# Design review: a minibinder for a TetR-family regulator

The target was a putative TetR-family transcriptional regulator from Oscillospiraceae.

Target sequence: MDKKRITSKFKQTRSANTRQAIVEAAELCFCQKGYFETSVKELAASAKVSVGSFYFYFKDKDELLMEVYRDQNERFIQTISNSLHKTTQYKADRKAWLHEFILDLLQTYGKSAKMRSELRVLNYENPKISLQKGLISEQALSHIMKSIENSPMINDLKVKNSRIAILMVTDIVNFTYDRIAGENEYQEDNKNDIIEECFDIVYKYLFL

Starting binder: SFEGMTGEEIADEMKRLLRAGNYDAAIALWDAAVESLSDDDEDENQDAAIDFLEIFRDSEEFRLFREVYRARYE

The predicted pose of the binder on its target:
Amino acid sequence: MDKKRITSKFKQTRSANTRQAIVEAAELCFCQKGYFETSVKELAASAKVSVGSFYFYFKDKDELLMEVYRDQNERFIQTISNSLHKTTQYKADRKAWLHEFILDLLQTYGKSAKMRSELRVLNYENPKISLQKGLISEQALSHIMKSIENSPMINDLKVKNSRIAILMVTDIVNFTYDRIAGENEYQEDNKNDIIEECFDIVYKYLFL
Amino acid sequence: SFEGMTGEEIADEMKRLLRAGNYDAAIALWDAAVESLSDDDEDENQDAAIDFLEIFRDSEEFRLFREVYRARYE
């Protein structure tokens, strides 16, 4: 009894490391190689676990994808929270504050852009993923709204609906990243100019 | 893996093995069933394995199996 409990506690610690290793391998594989191109066998091999161990922790690749998506949303929330806590910078120079905020969002978005474009495909084709993605996104939006409501920014916003504003700003930033990162033969515009237009649109929308 | 079995039949066999304390056979059944899920090809064995996972993971016996599996491999 006691020996089994001690062994189980030790095994439980290694089990938590094993699960985390799978999640970390999935984040790398999905964001670099892509969800569609990554097999469960490859994930297990990358995490240095058996296929049986993979299915012990995750029902399928889709459940794992949703956990990676949740982690990416948490990083996005953290980026926003960190920016909102810079209240001295915000009050001193709101344009400079927003410019830095937009650059931080672009960088955060860029770390998962491949996976998120594949999620757009899955969202149209898979009702289960669409529902799960929607629930995770709604939770993230709720946290962002609470952070904004508790910041000085809430009193300066010129938008009719802050929830919709968050969605619209998120889309503008995401599409801006896709434009500057894409291999578009017809994209001859300077990437910095595109970023500055993104900033200008967002600033006018939010504050003017 | 028991070819021709439904997911419910596989789950019932897993529960029987666990109740009987036949943990080696339970682990072997688990590994065989989930191996079909790692293949990209869809077939009737994959469908049965999917159903098995949904049924068995919701069962109280899965908690015991978690400890058995971790003791063997982790």

Every structure and outcome here was computed, and none was measured in an experiment.

## Arg57 and the middle of the interface

The first mutant was D31M+R57K+Y69K. In the starting binder, the initial baseline, Asp31 grazed target Gly52, Arg57 hydrogen-bonded to the backbone of target Tyr55 and Phe56, and Tyr69 bonded to target Ser53's backbone and leaned on Phe56. The modelled interface deteriorated. The binder could not be placed reliably, leaving the changes' separate effects unknown.

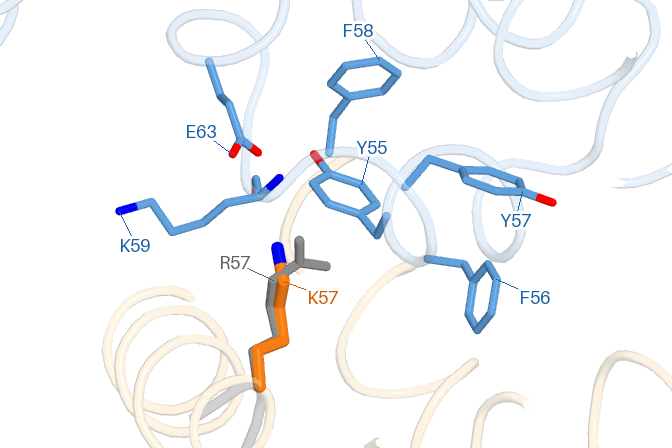
R57K near target Tyr55 and Phe56, overlaid on the baseline pose, with the old side chain gray, the new one orange and target residues blue. The close-ups each come from a single predicted structure, whose polar contacts are dashed; the text follows the consensus of the predictions, so the two can differ.

R57W alone replaced the arginine that bonded to that target backbone. It was predicted to be harmful, again without a dependable pose. Arginine's long reach and several hydrogen-bond donors probably suited the exposed carbonyls better than an indole could.

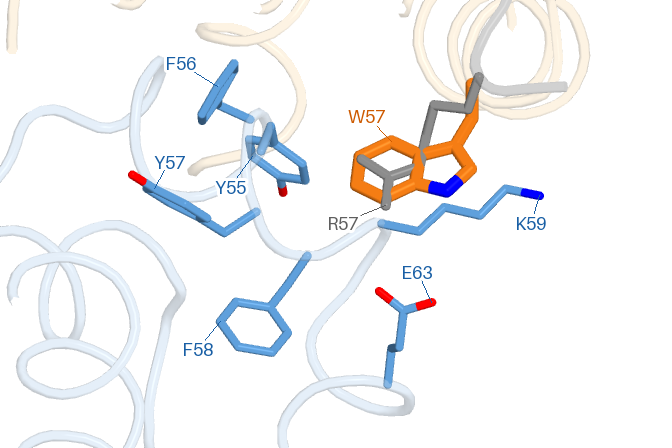
R57W beside target Tyr55, Phe56 and Lys59.

V34A shortened a helix 2 side chain that rested on target Tyr55. The modelled interface improved greatly, and this mutant became the baseline. Ala34 touched both Val51 and Tyr55 of the target, and binder Trp30 gained packing against target Gly52, although binder Glu74 lost its hydrogen bond to target Ser15. Removing the branched side chain probably let the helix sit closer.

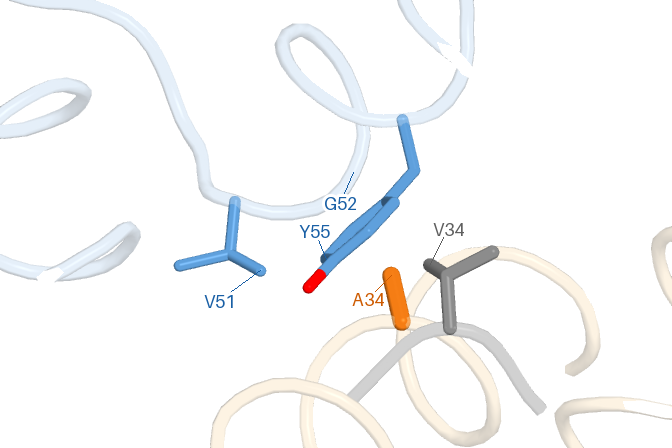
V34A with target Val51, Gly52 and Tyr55.

## The C-terminal end and helix 2

Y69W+R70Y+E74F altered the binder's C-terminal end. On the target, Tyr69 had hydrogen-bonded to Ser53 and touched Phe56, Arg70 had lain against Phe56, and Glu74 had touched Ser15 and bonded to Thr18 and Tyr57. The calculation favored the mutant, which was carried forward. Trp69 covered target Gly52, Ser53 and Phe56, Tyr70 spanned Ser15 and Phe56, and Phe74 met Lys11, Arg14 and Ser15. Broader aromatic packing apparently outweighed the lost hydrogen bonds, though no single change could be credited.

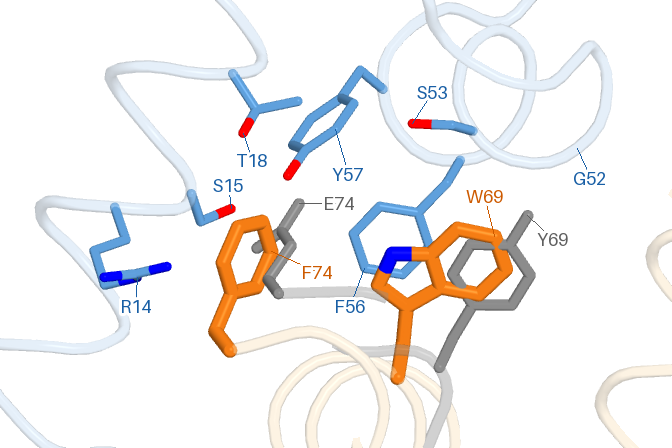
E74F and Y69W with target Arg14, Ser15, Gly52, Ser53 and Phe56.

L37I reshaped a side chain lying against target Tyr55. It was predicted to be tolerated, with essentially no difference, so the baseline stayed. Ile37 kept the contact, suggesting that either aliphatic shape fitted. A new salt bridge between binder Glu54 and target Lys59 brought no evident benefit.

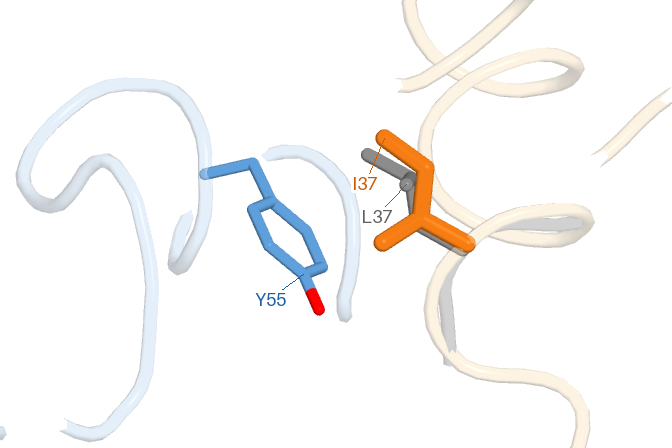
L37I next to target Tyr55.

In E35Q+L37N+F74Y, the original Glu35 had formed a salt bridge with target Lys41, Leu37 had rested on target Tyr55, and Phe74 had met target Lys11, Arg14 and Ser15. The mutant was predicted to bind much more weakly. Tyr74 added hydrogen bonds to target Arg14, Thr18 and Tyr57, but Gln35 lost the salt bridge and binder Ser38 left target Val51. Asn37 still touched target Tyr55, and placing a polar amide against that ring may have contributed to the loss.

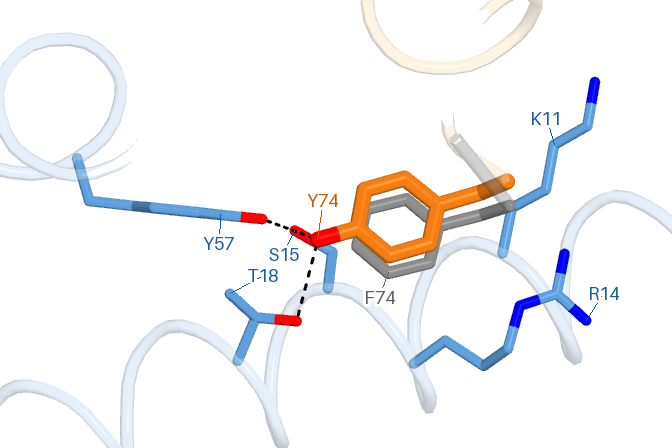
F74Y among target Lys11, Arg14, Ser15, Thr18 and Tyr57.

## Around target Lys41 and Phe56

E35Q+S38H+V68K changed Glu35, the partner of target Lys41, along with Ser38, which nestled against target Val40, Lys41 and Val51, and Val68, which had no regular contact. It was predicted to be very damaging, and no trustworthy pose emerged. Histidine may have crowded position 38, though the removal of Glu35's charge, shared with the previous mutant, could also have mattered.

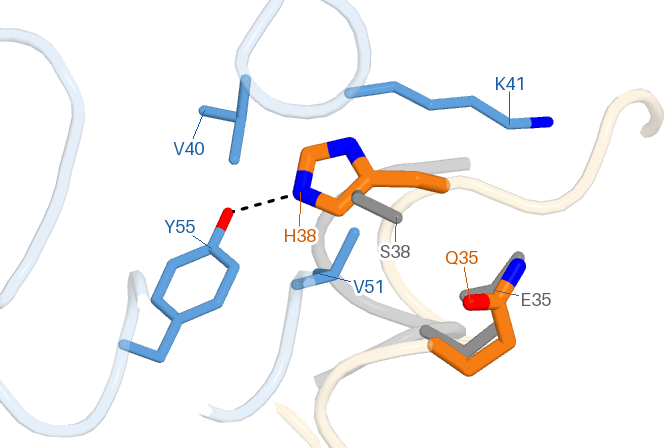
S38H and E35Q near target Val40, Lys41 and Val51.

Next came D31K+D39T+E67N+Y70D. Asp31 had brushed target Gly52, Asp39 had paired with target Lys41, Glu67 had made no lasting contact, and Tyr70 had covered target Ser15 and Phe56. The calculation strongly disfavored the mutant. Lys31 and Asn67 held no contacts, while Thr39 and Asp70 only skimmed the former partners. Trading an aromatic ring for a short carboxylate beside target Phe56 was a plausible cost, as was losing the salt bridge.

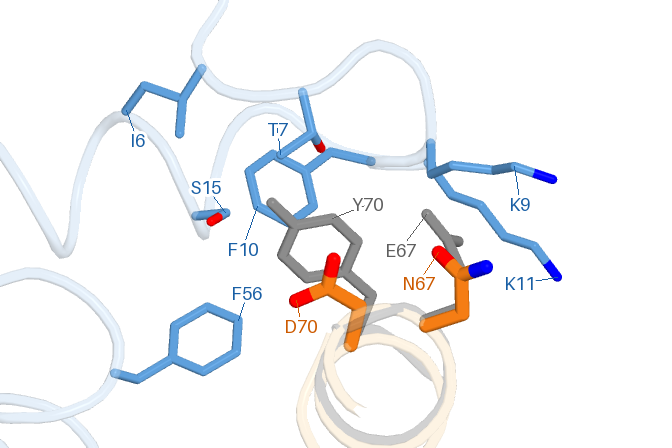
Y70D and E67N with target Lys11, Ser15 and Phe56.

S38D+R66Y+W69F replaced Ser38 beside target Val40, Lys41 and Val51, Arg66 on target Phe56, and Trp69 across target Gly52, Ser53 and Phe56. The modelled interface deteriorated sharply, and the binder's placement became uncertain. Despite the nearby lysine, Asp38 may have been ill suited to the flanking valines, but the other changes could equally have been responsible.

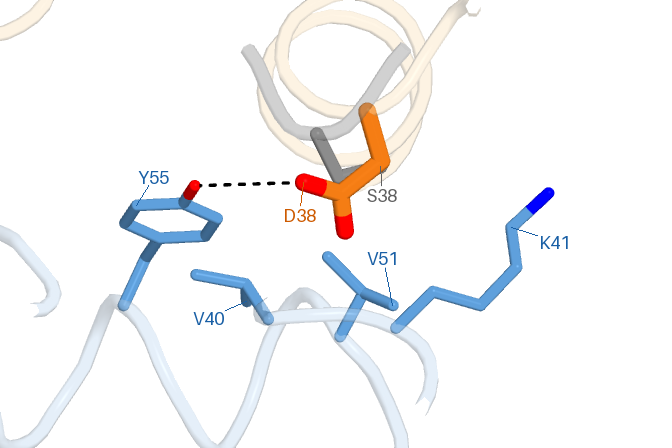
S38D with target Val40, Lys41, Val51 and Tyr55.

S38L+R66M+Y70K revisited Ser38 at the same site, together with Arg66 and Tyr70, which both touched target Phe56. Much weaker binding was predicted. Met66 retained that contact, but Lys70 reached only target Ser15, and Leu38 touched the target valines without Lys41. Binder Asp39 lost its salt bridge, and binder Leu53 left target Tyr55. These more distant losses suggested that leucine's bulk might have shifted the binder.

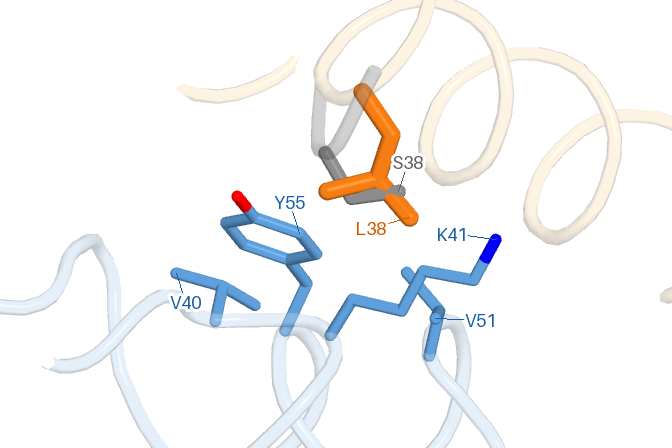
S38L against target Val40, Lys41 and Val51.

L37I+S38A+E54N+R72K combined changes at Leu37, on target Tyr55, and Ser38, by target Val40, Lys41 and Val51, with changes at Glu54 and Arg72, neither in consistent contact. It was predicted to be advantageous and became the baseline. Ile37 stayed on target Tyr55, Ala38 met Lys41 and Val51, Asn54 grazed Lys59, and Lys72 remained free. Binder Glu35 now rested on target Val51, and the gain came despite losing binder Asp39's salt bridge. Since L37I alone had been neutral, a small nonpolar residue at 38 was a likely explanation, though it was never isolated.

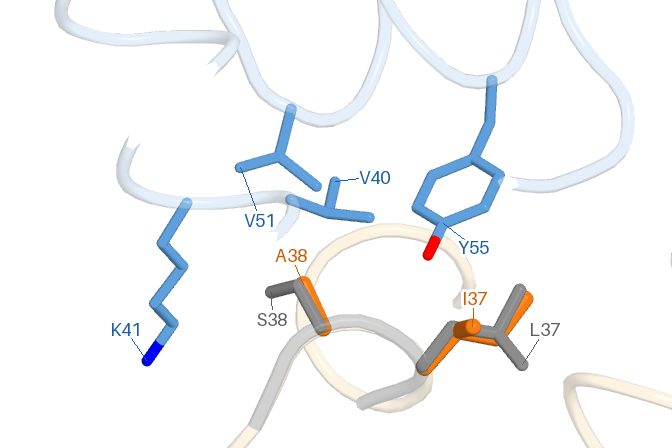
S38A and L37I with target Val40, Lys41, Val51 and Tyr55.

## Both sides of target Tyr55

In A38M+R57W+F65N, the original Ala38 had touched target Lys41 and Val51, Arg57 had bonded to the backbone of target Tyr55 and Phe56, and Phe65 had lain against Phe56. The mutant was predicted to be very harmful. Met38 reached more of the target, but binder Ala34, Glu35 and Trp69 each lost a contact, consistent with methionine acting as a wedge. Trp57 kept only the bond to target Tyr55 while leaning on Phe58 and Lys59, and Asn65 disengaged. New contacts from binder Asp58 and Tyr73 did not compensate.

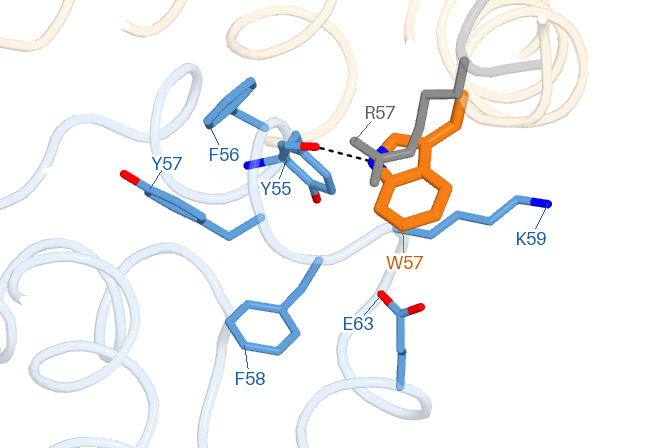
R57W alongside target Tyr55, Phe56, Phe58 and Lys59.

Y23F+E35G+R57H+E67R changed Glu35 on target Val51, Arg57 on the target backbone, and Tyr23 and Glu67, which had no stable contacts. The calculation disfavored it. His57 bonded to target Tyr55 and touched Lys59 but missed Phe56, while Gly35 scarcely reached target Val51. Phe23 and Arg67 stayed uninvolved. Incomplete backbone bonding and a helix-weakening glycine probably outweighed new links from binder Asp58 to target Lys59 and binder Tyr70 to target Ser15.

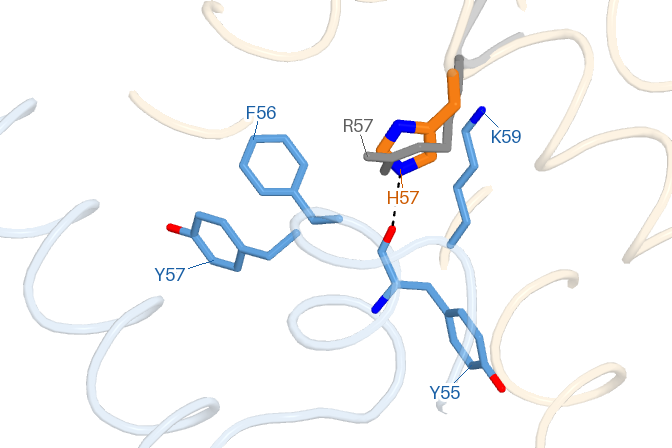
R57H near target Tyr55, Phe56 and Lys59.

W30M+A38W+F65W+W69L altered Ala38, by target Lys41 and Val51, and the aromatic residues around target Phe56. Of these, Trp30 had also bonded to target Gly52's backbone and touched Tyr55, and Trp69 had covered target Gly52 and Ser53. The modelled interface deteriorated severely, with no credible pose. Stripping out the existing tryptophans and crowding position 38 were both plausible causes.

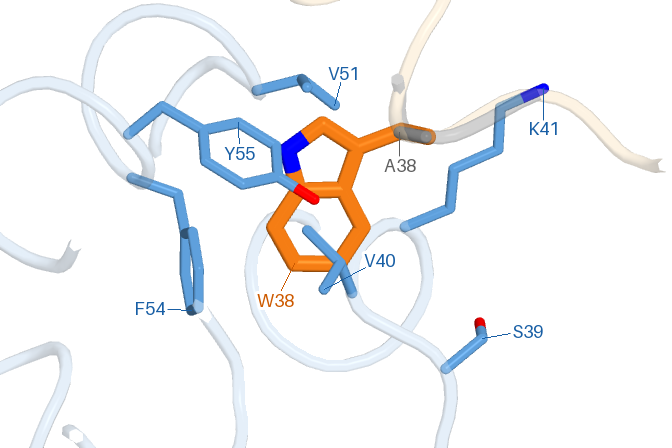
A38W overlaid on the baseline pose, near target Val40, Lys41, Val51 and Tyr55.

A34V+E35I+A38I+Y70F changed Ala34, Glu35 and Ala38, all touching target Val51, and Tyr70, on target Ser15 and Phe56. It was predicted to bind far more weakly and could not be positioned with confidence. Restoring Val34 undid an earlier gain, and the added branched side chains probably held helix 2 off the surface. The effect of Y70F could not be separated.

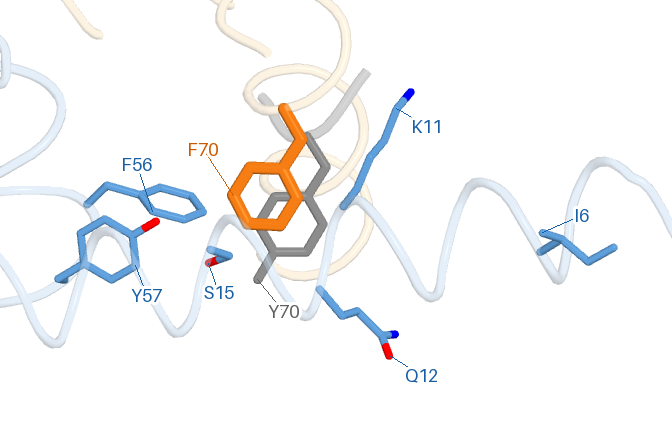
Y70F with target Ser15, Phe56 and Tyr57.

## What the target wants from a binder

The best design carried V34A+L37I+S38A+E54N+Y69W+R70Y+R72K+E74F. Its modelled interface was far better than the starting one and was confidently predicted.

Final binder: SFEGMTGEEIADEMKRLLRAGNYDAAIALWDAAAESIADDDEDENQDAAIDFLNIFRDSEEFRLFREVWYAKYF

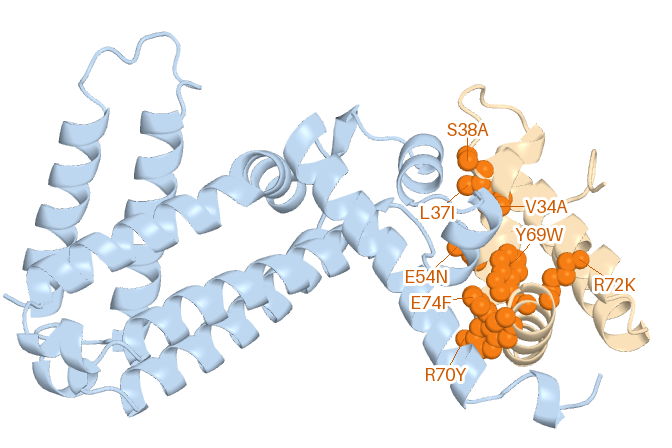
The final complex, with the target pale blue, the binder pale orange and side chains differing from the start as orange spheres.

The predictions favored small side chains where helix 2 crossed target Val51 and Tyr55. Alanine at binder position 34 had the most direct support. Alanine or serine suited position 38, and every larger replacement there belonged to a much poorer mutant, though always alongside other changes. Leucine or isoleucine at 37 served equally against target Tyr55, which binder Leu53 also touched.

Around target Gly52, Ser53 and Phe56, the calculation favored aromatic cover from binder Trp30, Phe65, Trp69 and Tyr70, joined by Arg66, with Phe74 extending to target Lys11, Arg14 and Ser15. It also favored keeping binder Arg57 on the backbone of target Tyr55 and Phe56, since no mutant replacing it matched its baseline. Binder Glu35 appeared worth retaining, although salt bridges to target Lys41 were dispensable in the best model.

The predictions argued against bulk at 34 and 38, against small or charged substitutes for the aromatics at 65, 69 and 70, and against adding peripheral polar contacts at the expense of close central packing.